Mutations in a minibinder against a bacterial thioesterase

The target was a bacterial thioesterase.

Target sequence: MMVQASDLASALPISTEDSFPEVFATSRMIALMELAAARAMKKTLNADQLSVGVGVDIKHMAATPKGKEVWAVATFTGMEGKLYMFTIEAFDEAGKIGEGRHSRAIVATERLLAGANKRFGK

Starting binder sequence: GFDFDMEGRKDDGRMFVRMTFEFEVPTGNKGKPVTRTFTIEGEIDSAEELRRAALLMLLQIEAEMPPSDPELFAKIREHIESKVEEFAKEFD

Co-folded model of the target and the binder:
């Protein structure tokens, strides 16, 4: 994907007191990495299922300016209990910018949504 | 070529499975091939989980295969799926 203004850390502030640099946000790198793993899982799931992220443990090791291309690779490494384990890596045009581990669980979409609403007593 | 190894150890209705796939990846028209190795391991509780793990492995293998040789990937898929189905019978 191409890094847009909305992908920069400088797009994170909720208040005028928040201040961040104009480089690719760590949170957006994590989203990109999770998407890679979710897309791989999706190909193995039934229509009424999705995968959800459980754990994320990463390092963001290089800054990427606006207008540069970034991408992620998720590699399946096995199971820990019911969790599907991945190594995740992110790259820009100059090389690797992040790496880590990610775990995902399979859920029935309807049951997940019902459970989320129930937490709030409604 | 390629080489696929699958090991399973059954323990109280579960199976610890280890799958290892190796193949040579061309490095261009005339470059030396590079050996790629994929290893997947974990405790598997059902045939469905085993088949899903194998499918995840196959998707990774397909992503690294030359797009010009669909027959090679078909042979790899058939071999891996045949081995996986042998182990899947342990959950019946």

All structures, and the effect of each mutation, were inferred from a prediction model rather than measured.

1. The first round, I40P in a binder loop, increased predicted affinity, and the mutation was kept. Proline lay against F76 and T77 on a target strand, just as isoleucine had, so the contacts did not explain the gain. Its ring restricts the backbone and may have steadied the neighboring binder residue E41, which formed backbone hydrogen bonds with that strand.

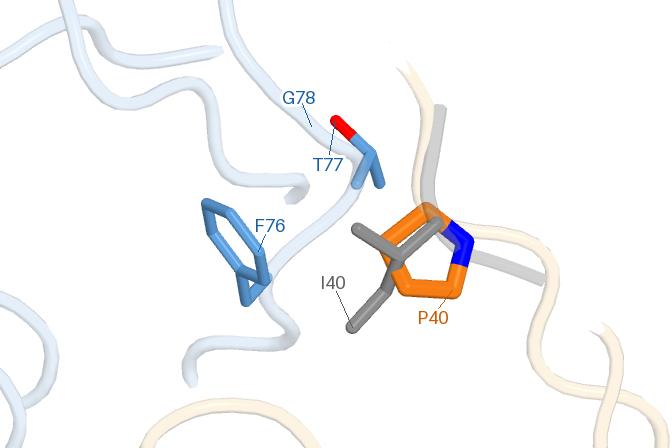
I40P, with the old side chain in gray, the new one in orange, and target residues F76, T77 and G78 in blue. Throughout, dashed lines are the polar contacts of just the one model drawn; some don't hold up in repeat predictions, and the text doesn't count them.

2. N29R, in another binder loop, left predicted affinity about the same and was not kept. Neither asparagine nor the longer, positively charged arginine made a lasting contact with the target.

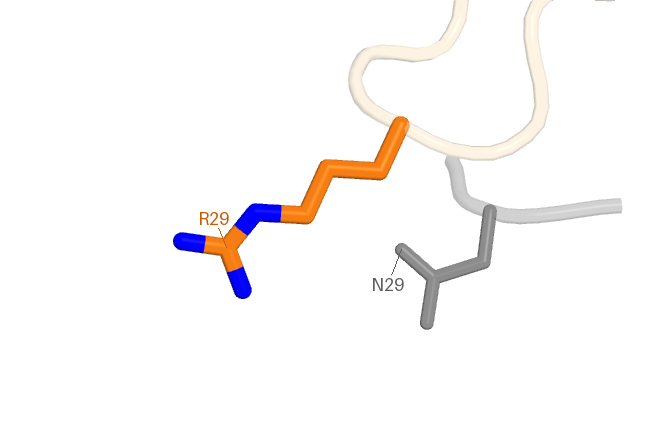
N29R, with the old binder overlaid on the new pose and no target residue near enough to draw.

3. Predicted affinity hardly changed with L59I in the binder's first helix, so leucine stayed. Both isomers rested against target K43, suggesting that this contact was insensitive to where the side chain branched.

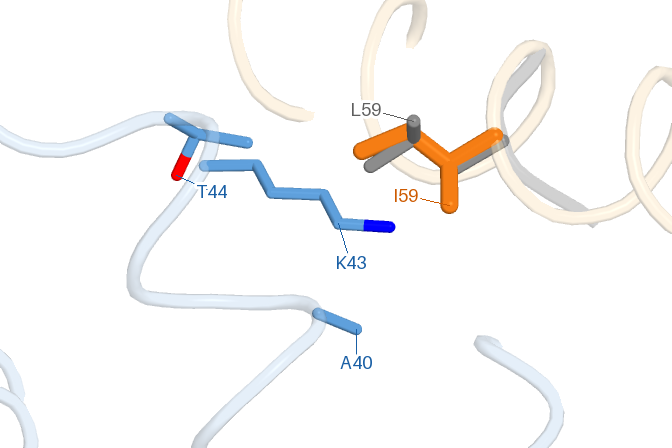
L59I beside target residues A40, K43 and T44.

4. E49Q, in the same helix, decreased predicted affinity and was discarded. Glutamate had formed a salt bridge with K82 in a target loop. The neutral glutamine instead touched target M79 and hydrogen-bonded to the backbone of target G81. Binder D45 also lost its salt bridge to K82, while binder Q60 gained a hydrogen bond to the backbone of target F76. The new contacts apparently could not make up for the lost charge pairing.

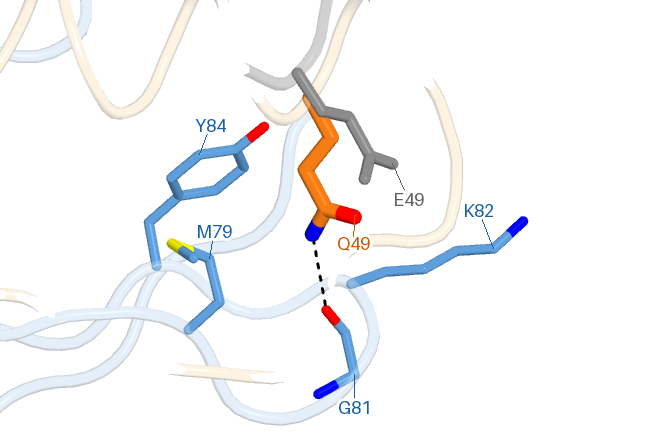
E49Q with target residues M79, G81, K82 and Y84.

5. With A53M, also in the first helix, predicted affinity increased, and the mutation joined I40P in the best design so far. Alanine had reached only target F76, whereas methionine met both F76 and M79. The longer, flexible side chain probably covered this hydrophobic patch more fully.

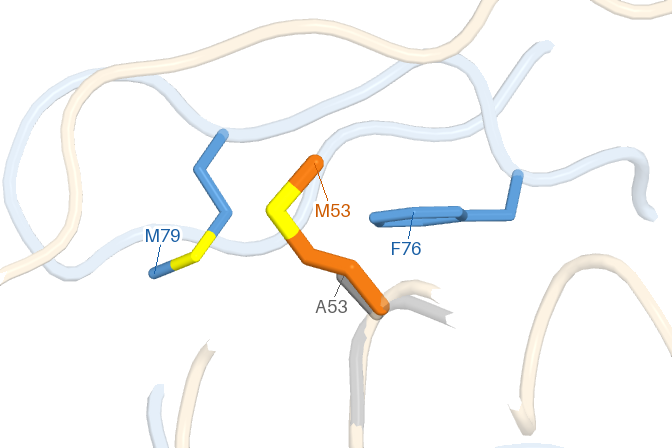
A53M next to target residues F76 and M79.

6. E41S, in the binder's fourth strand, made no appreciable difference to predicted affinity and was not adopted. Both residues formed a backbone-to-backbone hydrogen bond with target M79, an interaction that does not directly involve the side chain.

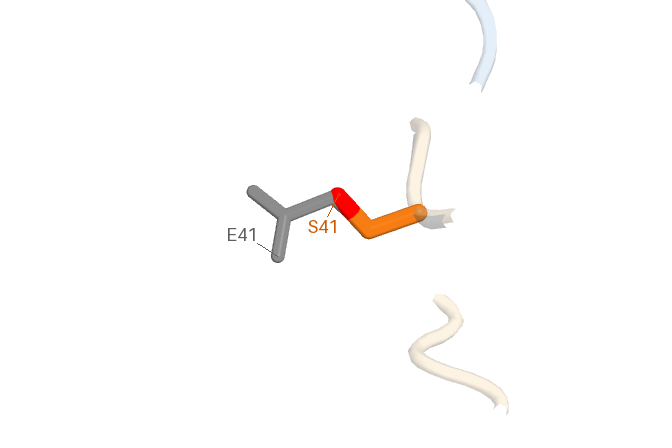
E41S, with no target residue close enough to be shown.

7. Farther along that strand, E43V left predicted affinity essentially level, and glutamate was retained. Either side chain only grazed target G81, which may be why trading a charge for a small hydrophobic group mattered little.

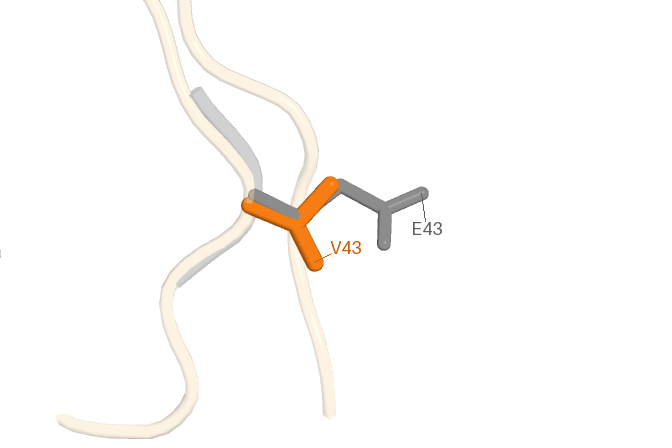
E43V, with no target residue within drawing range.

8. An increase in predicted affinity followed Q60N in the binder's first helix, and it was carried forward with I40P and A53M. Glutamine had leaned on target T75. Asparagine kept that contact, added one with target F76, and hydrogen-bonded to the F76 backbone. Being one methylene shorter seemed to place the amide better against the target strand.

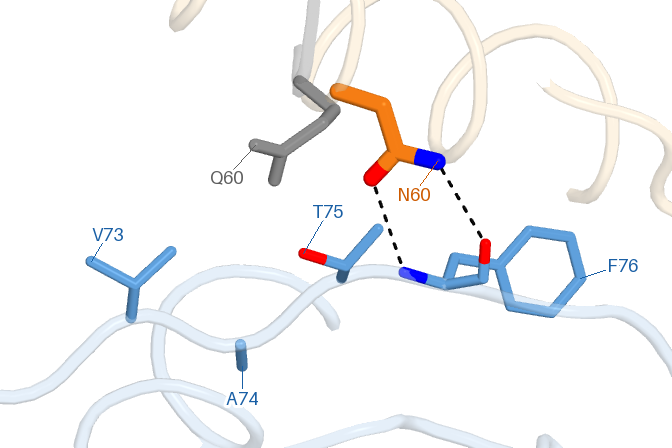
Q60N alongside target residues V73, A74, T75 and F76.

9. The loop mutation N29R, repeated on the updated design, again had no clear effect on predicted affinity and was left out. Binder position 29 still had no steady partner on the target with either residue.

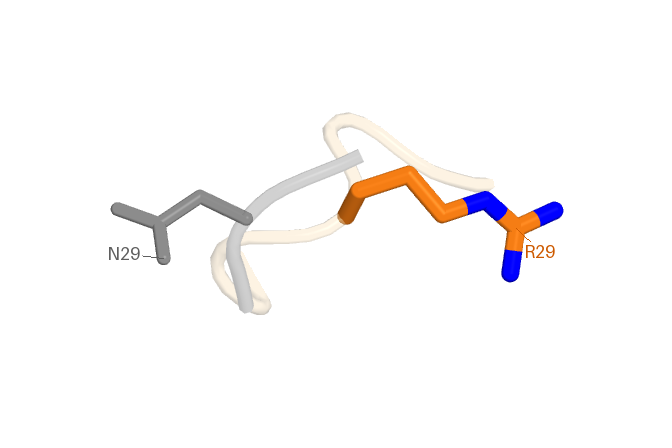
N29R, with no target residue near enough to appear.

10. P40K, at the binder loop position changed in the first round, sharply decreased predicted affinity, so proline remained. Proline had sat against target F76. Lysine touched both F76 and T77 and hydrogen-bonded to the F76 backbone, but binder F38 lost its packing with target T75, and binder N60 lost its packing with T75 and F76. Since proline had also outperformed isoleucine, its rigidity may have helped hold the surrounding interface in place.

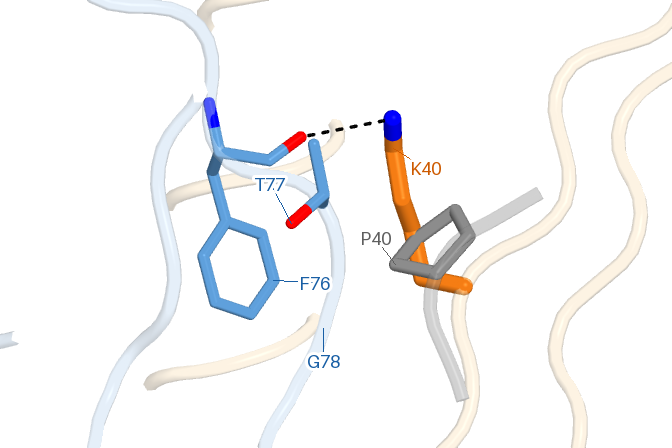
P40K with target residues F76, T77 and G78.

11. Predicted affinity held steady when E41S was retried in the fourth strand, and glutamate stayed. The backbone hydrogen bond to target M79 again survived the loss of the binder's acidic side chain.

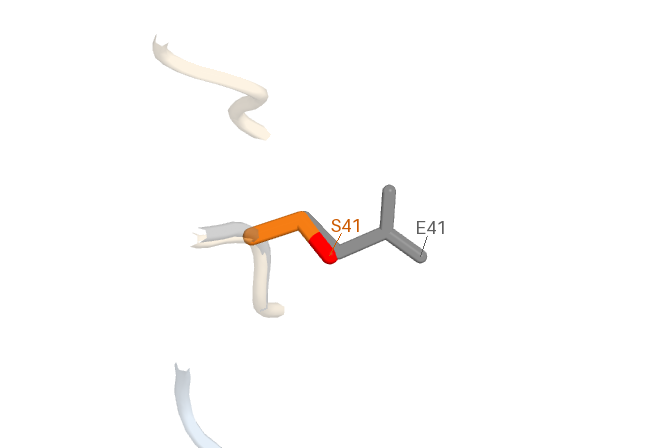
E41S in close-up, with no target residue close enough to draw.

12. A repeat of L59I in the first helix gave about the same predicted affinity as the best design so far and was set aside. Both residues contacted target A40 and K43. Elsewhere, binder E41 and N60 gained hydrogen bonds to the backbones of target T77 and A74, respectively, and binder E49 met target M79, while N60 stopped packing against target F76. These shifts brought no evident net benefit.

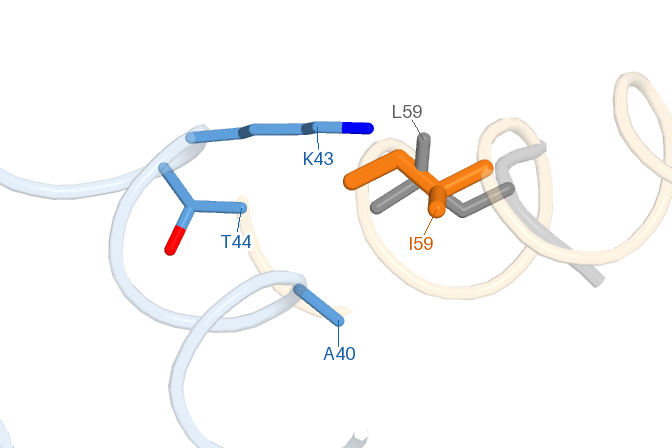
L59I near target residues A40, K43 and T44.

13. E43Q, in the binder's fourth strand, scarcely moved predicted affinity and was not kept. Like glutamate and valine, glutamine only brushed target G81, again suggesting that the charge here was dispensable.

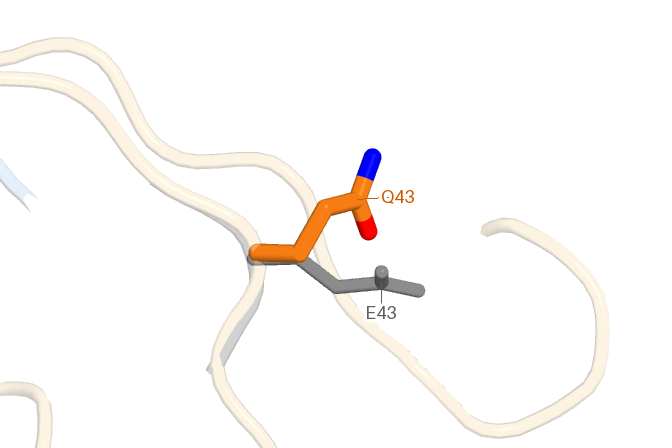
E43Q, with no target residue near enough to include.

14. At the next position in the strand, I44K caused a large decrease in predicted affinity and was rejected. Both residues made only glancing contact with target M79. However, binder M53 lost its contact with M79 and binder R52 lost its hydrogen bond to target Y84, although binder E48 gained one to target N46. Isoleucine may have supported the first helix from within the binder's fold, a role poorly suited to a charged side chain.

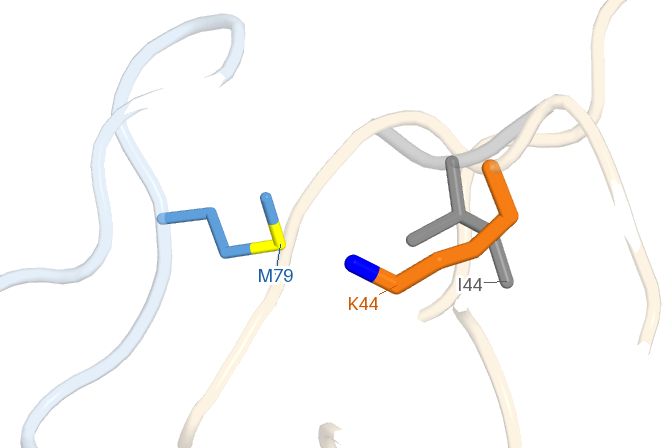
I44K and target residue M79.

15. Predicted affinity decreased with N60I in the first helix, so asparagine was retained. Isoleucine still lay against target T75 and F76, but its nonpolar side chain could not hydrogen-bond to the F76 backbone. Binder F38 also lost contact with target T75. Together with the glutamine result, this suggested that the position benefited from both a polar group and a short reach.

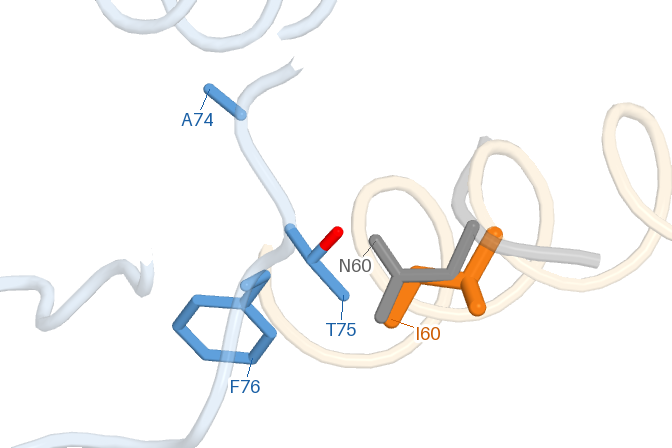
N60I beside target residues A74, T75 and F76.

16. R52W, in the same binder helix, greatly decreased predicted affinity and was dropped. Arginine had packed against target T44, Y84 and I106, with hydrogen bonds to the T44 backbone and the T44 and Y84 side chains. Tryptophan kept the packing and the backbone bond and also reached target L45 and Q49, but lost the side-chain bonds. Binder E48 gained a hydrogen bond to target N46, while binder F38 parted from target T75. The bulky ring probably could not replace arginine's ability to bridge the target's hydroxyl groups.

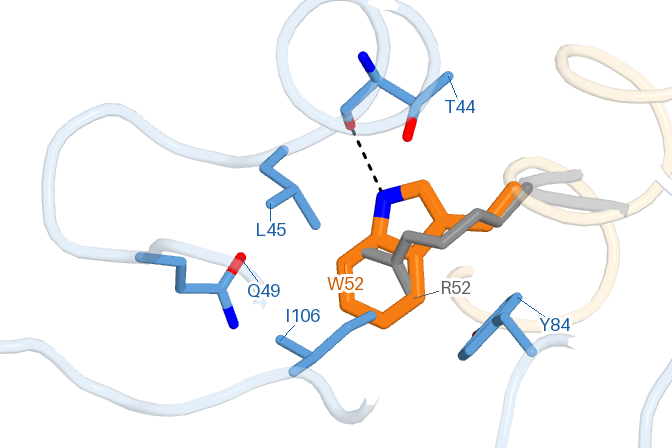
R52W among target residues T44, L45, Q49, Y84 and I106.

The best design overall carried I40P, A53M and Q60N. Its predicted affinity was far higher than that of the starting binder, and its interface was modelled with confidence.

Final binder sequence: GFDFDMEGRKDDGRMFVRMTFEFEVPTGNKGKPVTRTFTPEGEIDSAEELRRMALLMLLNIEAEMPPSDPELFAKIREHIESKVEEFAKEFD

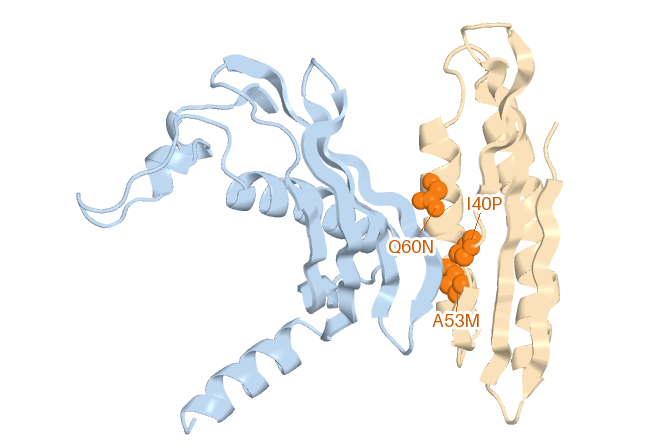
The whole final complex, with the target in pale blue, the binder in pale orange, and the side chains changed by I40P, A53M and Q60N as orange spheres.

Against this target, the predictions favored a binder whose first helix presented a hydrophobic face. Binder L56 lay against target A40, M41, T44, F76 and Y84, flanked by binder L55 on target T44 and binder L59 on target A40 and K43. At binder position 53, a long nonpolar side chain spanning target F76 and M79 did better than a small one.

Around that face, they favored specific polar partners: arginine at binder position 52 for target T44 and Y84, a short amide at 60 for the target F76 backbone, and an acid at 49 that joined binder D45 in pairing with target K82. Proline was preferred at binder position 40, between F38, which touched target T75, and E41, whose backbone bonded to target M79.

The predictions argued against lysine at binder positions 40 and 44, a neutral amide at 49, tryptophan at 52 and isoleucine at 60, even where such mutations added contacts. The substitutions tried at binder positions 29, 41, 43 and 59 were tolerated but offered no predicted gain.